# Designing a nanobody against the bacterial ribonuclease P protein

The target is the protein component of bacterial ribonuclease P.

Target sequence: MTGSRIPPDEARGGNCERLLPGERLRRRADYLRCYRTGRRRHGAFAILYFVPNQLGHPRIGITASRKVGKAVARQKLKRRIREIYRRWKDRGKLPALDLVIHLKPEARGADFQAFQAELLHLFSGLLHRRERAG

Starting nanobody (numbered sequentially along the chain): QVKLQESGGGLVQPGGSLRLSCASSVPDFSRYIFGWYRQAPGKQRELVAGINPDGSTNYADSVKGRFTISRDDAKNTVFLQMNSLTTEDTAVYYCNAFKWEGGRSYDYWGQGTQVTVSS

A model of the two together, with the target as the first chain:
């Protein structure tokens, strides 16, 4: 996995925060399933689409419309989002769900620190899923 | 009908303080995650602070050390204590409530309260 620049610990060797291949959505059909049947959470810069899976662990995918920026800028933003997710301290508490992070046009030119704060807040909402028998 | 009602905004001088409240009629208040967002004129809305059902919190870098989010589940109210205000904190502040359970998600927004920091 090549990505955007990683923070000062960019040595990359042995970093436990690295995403494993099985932690990423790869197939178009899996993305479409999230869009068609998933739940949604709306933020200012992104919409989260998510649906339970049967894999025993979460997977993430990232999409961005062309309105977010040119291809290079979109790639850079996607890499930053994967890094935010990887380094998120509560990532291990996520239920087994497929999650698509869809970047809205408002993400174009967004202040990165504000964007990061929102993503972490949106992610934390996924930890508090409740299942009821009734 | 579920409603989130923000209050406590107003005009304040730089260096001053305000306390915002978000009164909520959501059922099962204690199960919701709450967030305060703000939108300044000509800018995109941004998260200011969030608070989880377990009481843990997160903050935008621009407000860390100055703002404190809290919740009172007995009163169905979320607060934002805003200290050391600067003109850059001028915005409409919005409350958001979110949860998901039983295959559904619930996502509610208030109408906002104006905060103006001006000398």
């Amino acid at each position: 996995m090549t990505g955007s620049r990683i923070p000062p610990d960019e040595a990359r060797g042995g970093n436990c925060e690295r995403l494993l291949p099985g932690e990423r959505l790869r197939r178009r059909a899996d993305y479409l399933r999230c869009y068609r049947t998933g739940r949604r959470r709306h933020g200012a810069f992104a919409i989260l689409y998510f649906v339970p899976n049967q894999l025993g662990h979460p997977r993430i995918g990232i999409t961005a419309s062309r309105k977010v920026g040119k291809a290079v800028a979109r790639q850079k933003l996607k890499r930053r989002i994967r890094e935010i997710y990887r380094r998120w301290k509560d990532r291990g508490k996520l239920p087994a769900l497929d999650l698509v992070i869809h970047l809205k046009p408002e993400a174009r030119g967004a202040d990165f620190q504000a964007f990061q704060a929102e993503l972490l807040h949106l992610f934390s909402g996924l930890l508090h899923r409740r299942e009821r028998a009734g | 009908q579920v409603k989130l009602q923000e209050s406590g905004g107003g005009l304040v001088q730089p260096g001053g303080s305000l306390r915002l409240s978000c009164a909520s009629s959501v059922p099962d208040f204690s199960r919701y995650i709450f967030g305060w967002y703000r939108q300044a004129p000509g800018k995109q809305r941004e998260l200011v602070a969030g608070i989880n059902p377990d009481g843990s919190t997160n903050y935008a870098d621009s407000v860390k050390g100055r703002f404190t989010i809290s919740r009172d589940d007995a009163k169905n109210t979320v607060f934002l204590q805003m200290n050391s205000l600067t003109t850059e904190d001028t915005a409409v502040y919005y409350c958001n409530a979110f949860k998901w359970e039983g295959g559904r998600s619930y996502d509610y927004w208030g109408q906002g309260t104006q905060v103006t920091v001006s000398s």

The structures and binding effects here are computed, so treat them as plausible guesses that have not been measured.

## Step 1: G50S, D54L, G103A, D107E

Against the parent sequence (the best design so far), this variant loses heavily on predicted affinity. In the parent, the backbone of binder G103 hydrogen-bonds to target R39. Binder G50 grazes target H121, binder D107 grazes target R41 and H42, and binder D54 has no consistent partner. The variant has no reliable binding pose, so the responsible substitution can't be identified. All four are dropped.

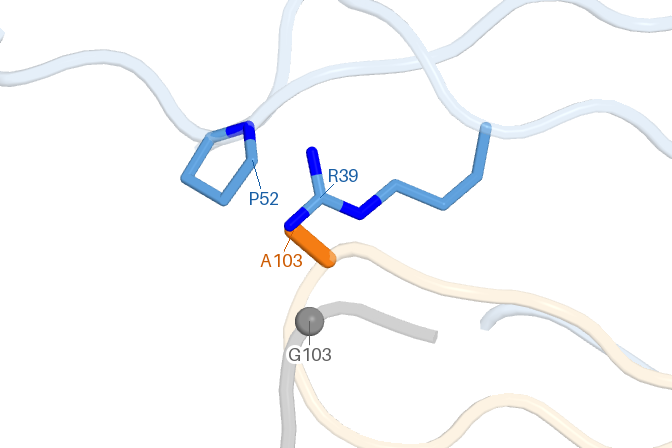
G103A overlaid on the parent pose near target R39 and P52, with the old side chain gray, the new one orange and target residues blue. Dashes in these pictures mark polar contacts in a single prediction; the text counts only contacts that most of the models share.

## Step 2: R31H, F98W, S105Y, D107E

For the binder carrying these substitutions, predicted association is strongly disfavored relative to the parent sequence. In the parent's CDR3, F98 rests against target R41 and G125, while S105 lies on target R39 and hydrogen-bonds to the backbone of target R40. Enlarging both could crowd the interface, but that is a guess, since no dependable pose emerges and two other positions also change.

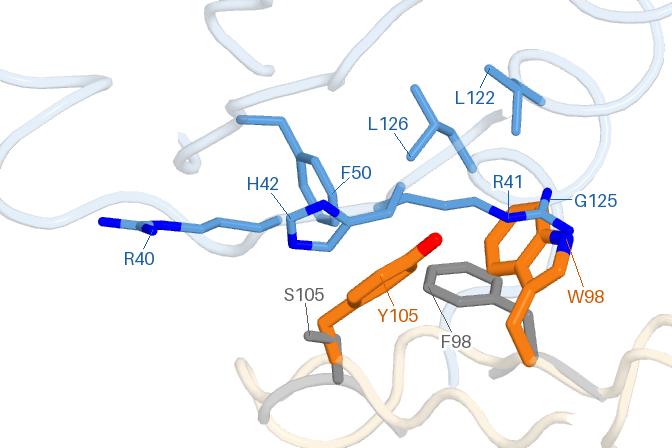
F98W and S105Y overlaid on the parent pose near target R40, R41, F50 and G125.

## Step 3: F98L

Following F98L, the binder is expected to bind the target much less tightly. Leucine keeps this CDR3 position hydrophobic but gives up the flat ring that lies against target R41 and G125, and the model can no longer place the binder with confidence. With these neighbors, the pose seems to depend on the ring, so F98 stays.

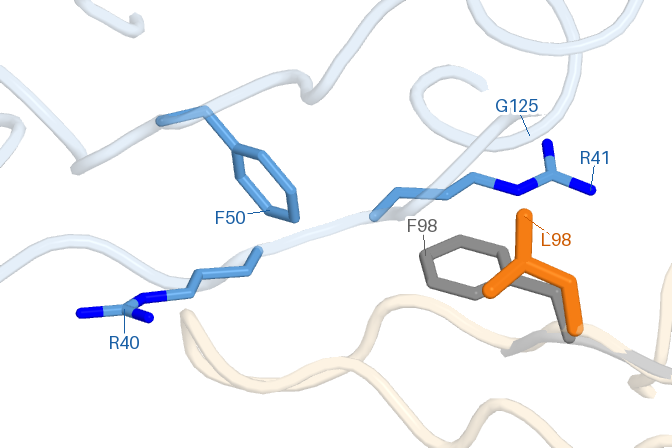
F98L overlaid on the parent pose near target R40, R41, F50 and G125.

## Step 4: G103F

With G103F, the binder likely ranks above the parent sequence. This CDR3 position keeps its backbone hydrogen bond to target R39 and now also lays a side chain against that arginine. Binder F98 gains a contact with target F50 as well. Aromatic rings pair well with arginine, so either addition could explain the gain in this background. The variant becomes the parent sequence.

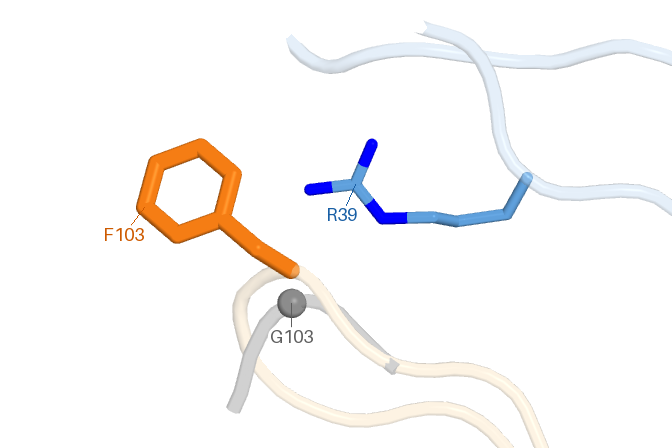
G103F beside target R39.

## Step 5: G35D, F98D, G102S, D107N

Against the parent sequence, this variant loses badly on predicted affinity. No credible pose remains. F98D puts a charge where the ring meets target R41, F50 and G125, and G35D adds another near target H121. Burying carboxylates is costly, which may be the problem, though the changes to binder G102 (near target R39) and D107 (hydrogen-bonded to the target H42 backbone) could contribute.

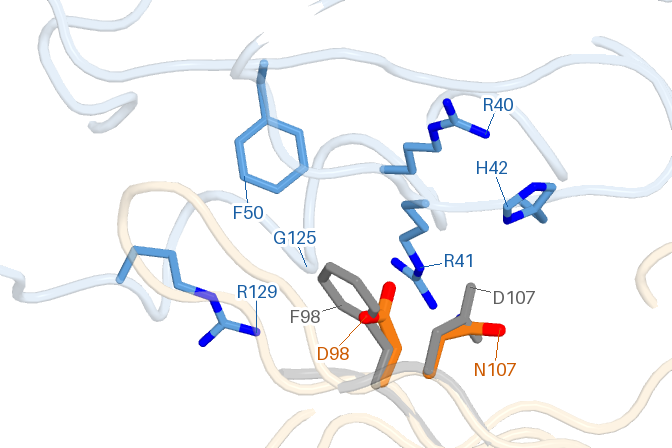
F98D and D107N overlaid on the parent pose near target R41, H42, F50 and G125.

## Step 6: G35N, F98S, F103H, S105G

With this set, modelled association is heavily disfavored relative to the parent sequence. The binder gives up the F98 ring and alters both F103 and S105, which lie against target R39. Losing that much nonpolar surface could explain why no convincing complex forms, although G35N, near target H121, can't be ruled out.

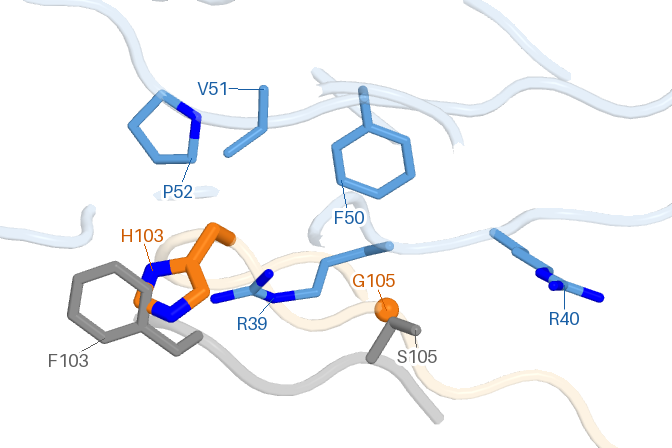
F103H and S105G overlaid on the parent pose near target R39, R40 and F50.

## Step 7: I33S, K99R, W100Y, E101D

Following these substitutions, the binder is predicted to bind more tightly. Binder K99 only brushes target R129, whereas R99 forms a salt bridge with target E131. Binder Y100 keeps tryptophan's contacts with target F50, L97 and L126, but loses those with P52 and R129. In CDR1, S33 touches target G125 more lightly than isoleucine does, and binder D101 stays at the fringe.

The salt bridge is a plausible source of the gain, but it isn't tested alone. All four substitutions carry forward.

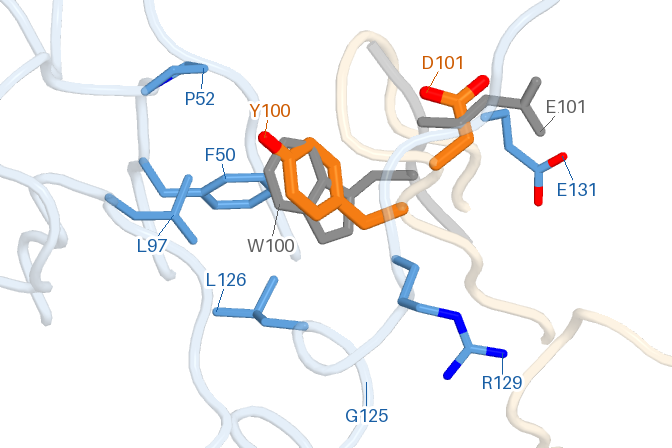
W100Y and E101D among target F50, P52, L97, L126, R129 and E131.

## Step 8: F103G

With F103G, the binder likely ranks alongside the parent sequence. By now F103 holds target R39 only through its backbone hydrogen bond, which glycine makes too. Binder Y37 loses a contact with target A44, at no evident cost. The ring that helps in step 4 thus appears dispensable in this background, but with no clear gain from removing it, F103 stays.

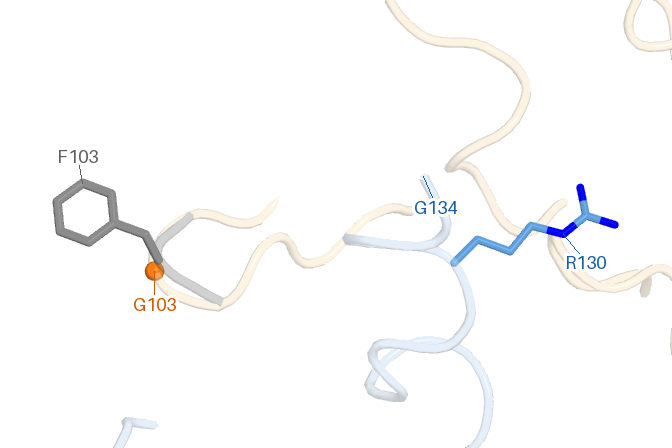
F103G with target R130 and G134.

## Step 9: S33Y, G35Q, Y59W, Y100I

This variant loses to the parent sequence on predicted affinity by a wide margin. Binder S33, G35 and Y59 sit just within reach of target G125, H121 and A117 respectively, and all three grow. Y100I also removes the ring lying on target F50, L97 and L126. Crowding along the target helix and poorer hydrophobic contact are both possible, but there is no trustworthy pose to check.

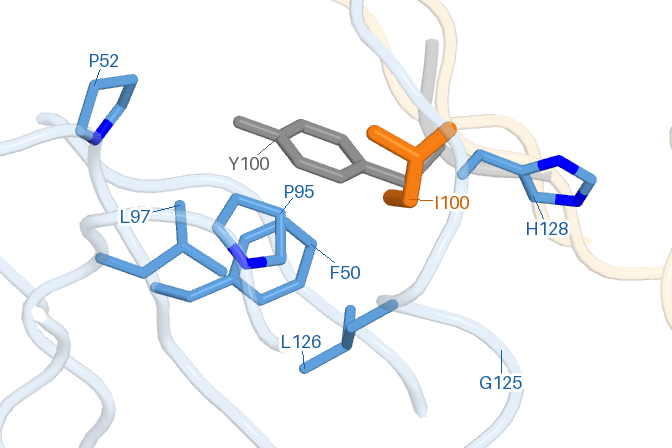
Y100I overlaid on the parent pose near target F50, L97 and L126.

## Step 10: R31F, S33L, F34G, F98E

For this binder, computed association is strongly disfavored relative to the parent sequence. R31F removes a salt bridge to target E131, and F98E puts a charge against target R41, F50, G125 and L126. Binder S33 and F34 make only light target contacts, but swapping F34 for glycine may destabilize the nanobody itself. The pose becomes uncertain, leaving several suspects.

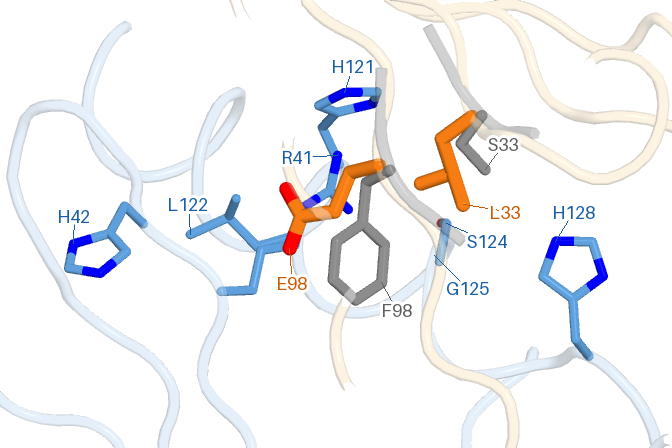
F98E and S33L overlaid on the parent pose near target R41, H121, S124 and G125.

## Step 11: D101V

Following D101V, the binder is expected to bind less tightly. Binder D101 in CDR3 skims target R129, R130 and E131, while valine has no lasting partner. New contacts from binder E46 to target F45 and from binder N58 to target H121 don't compensate. An acidic side chain probably suits this arginine-rich edge better, even without a defined salt bridge.

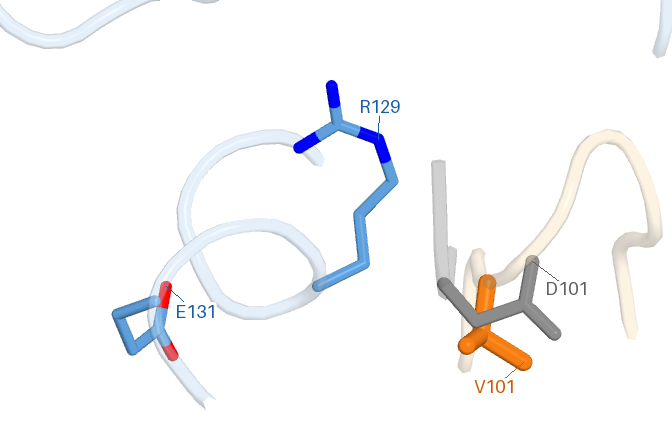
D101V near target R129 and E131.

## Step 12: D101E

With D101E, the binder likely ranks level with the parent sequence. Glutamate keeps the charge and lightly touches target R130, which fits the idea that charge matters more than length here. Binder N58 gains a hydrogen bond to target H121, and binder Y100 gains one to the target L126 backbone, yet neither yields a clear predicted advantage. D101 stays.

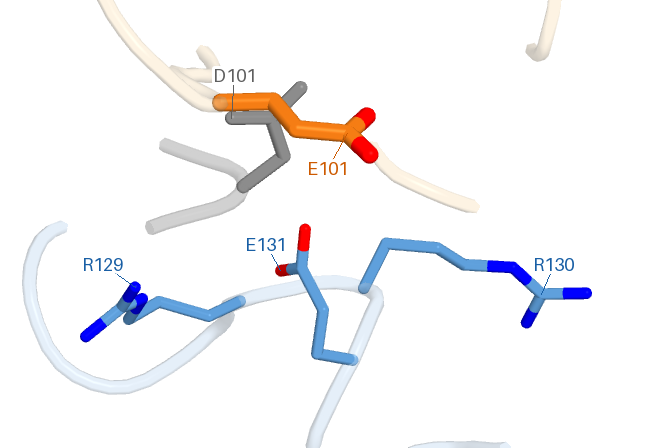
D101E near target R129, R130 and E131.

## Step 13: S33R

Against the parent sequence, S33R loses heavily on predicted affinity. Binder S33 sits close to target G125 and H128, and arginine here leaves no reliable pose. Isoleucine is accommodated in the starting design, so the trouble is probably arginine's length, or its positive charge facing an already basic target.

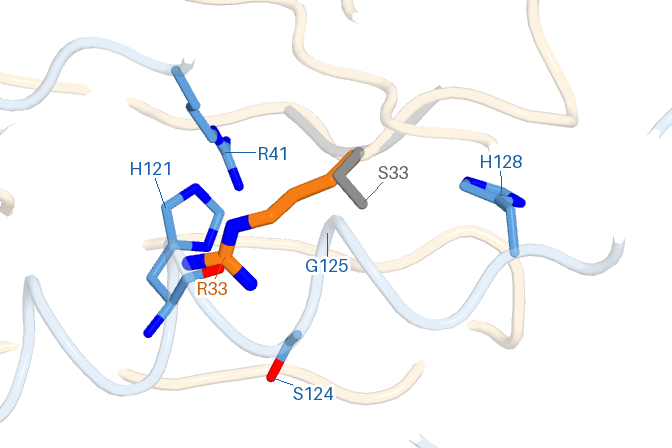
S33R overlaid on the parent pose near target H121, S124, G125 and H128.

## Step 14: G35Y, N96E, D101G, D107N

For the binder carrying these substitutions, predicted association is far less favorable than for the parent sequence. In the parent, N96 hydrogen-bonds to target R41 and D107 to the target H42 backbone. Both change, binder position 101 loses its acid, and G35Y adds bulk near target H121. Glutamate might look like a natural partner for target R41, but this combination gives no dependable pose in which to judge it.

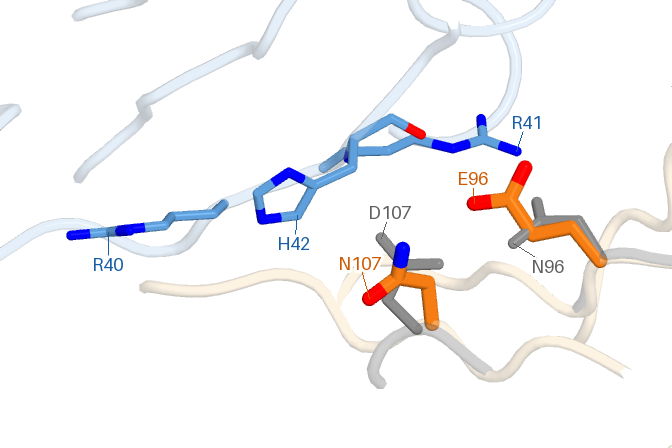
D107N and N96E overlaid on the parent pose near target R40, R41 and H42.

## Step 15: R31K, F98T, Y100I, F103D

Following these substitutions, the binder is predicted to bind much less tightly. The pose shifts, with binder D103 forming a salt bridge to target R39 and binder T98 hydrogen-bonding to target R41. However, T98 loses the ring's contacts with target F50, G125 and L126, and binder I100 leaves target L97 and L126 to lie on R39 and F50.

Binder K31 also loses the salt bridge to target E131, and binder E46 ends up near the like-charged target D111. The new polar pairs apparently can't make up for these losses.

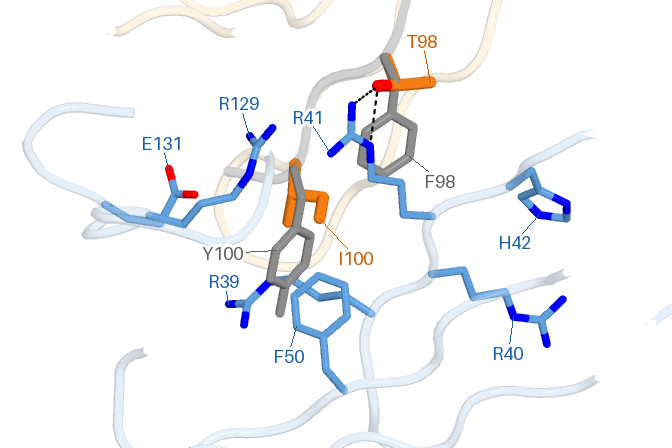
Y100I and F98T near target R39, R41 and F50, with the old binder overlaid on the new pose.

## Step 16: N52T, P53I, F98L, Y100W

With these substitutions, the binder likely ranks above the parent sequence. The pose shifts and CDR2 engages more fully: T52 rests on target S124 and L127, and I53 extends proline's contact with target H128 to L127 and R129. Binder W100 keeps target F50, L97 and L126, adds V51, P52 and P95, and forms a backbone hydrogen bond with target G125.

Binder L98 keeps target R41 and G125 but trades F50 and L126 for H121 and L122. Binder S33 now hydrogen-bonds to target S124, while framework contacts with target A44 and E106 disappear.

F98L alone is strongly disfavored in step 3, so leucine's fit presumably depends on the changed neighbors and pose. No single substitution can take the credit, and all four carry forward.

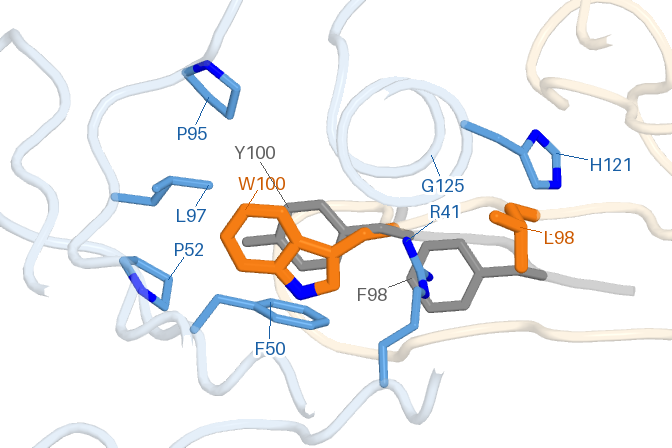
Y100W and F98L among target R41, F50, P52, L97, H121 and G125.

## Step 17: G102S

Against the parent sequence, G102S ties on predicted affinity. Binder G102 only grazes target P52, and serine adds just a glancing contact with target H128. This CDR3 position seems to have room for a small side chain without benefiting from it, so glycine stays.

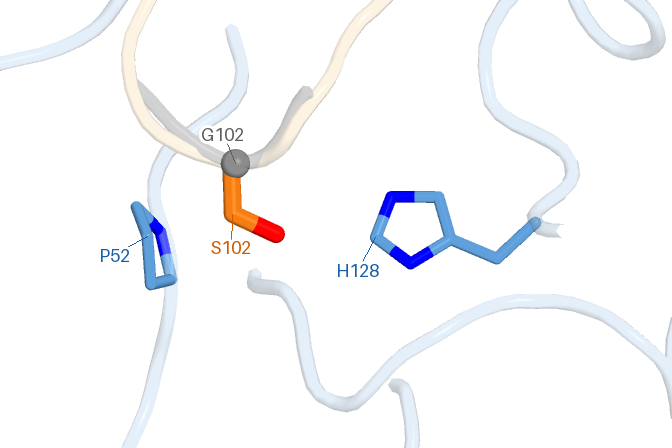
G102S near target P52 and H128.

## What this target wants from a binder

The best design comes from step 16 and is predicted to bind far better than the start, with a confidently modelled interface. Its net substitutions are I33S, N52T, P53I, F98L, K99R, E101D and G103F.

Final sequence: QVKLQESGGGLVQPGGSLRLSCASSVPDFSRYSFGWYRQAPGKQRELVAGITIDGSTNYADSVKGRFTISRDDAKNTVFLQMNSLTTEDTAVYYCNALRWDGFRSYDYWGQGTQVTVSS

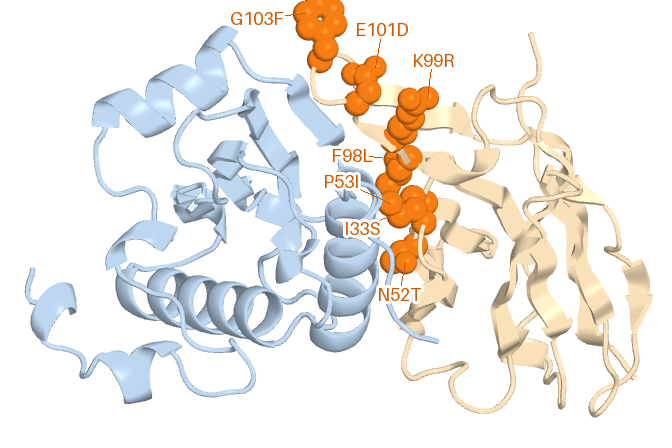
The final complex, with the target pale blue, the binder pale orange and side chains that differ from the start as orange spheres.

The predictions favor a hydrophobic core in CDR3. Binder position 100 suits a large aromatic against target F50, L97 and L126. Position 98 suits a nonpolar side chain beside target R41 and G125, with the choice of phenylalanine or leucine depending on context. Next to these, the binder backbone at 99 and 103 hydrogen-bonds to target R41 and R39, and a small polar residue at 105 contacts both arginines.

Along the target helix from A117 to L126, binder Y37 and L47 cover E118 and H121, while binder S33, N58 and N96 supply hydrogen bonds. In CDR2, the branched T52 and I53 cover target L127, and D54 pairs with target K93. Binder position 101 does best with an acid.

The predictions disfavor arginine at binder position 33 and valine at 101. Every variant with a polar or charged residue at 98, isoleucine at 100 or anything larger than glycine at 35 also fares far worse, though those substitutions only appear in combinations.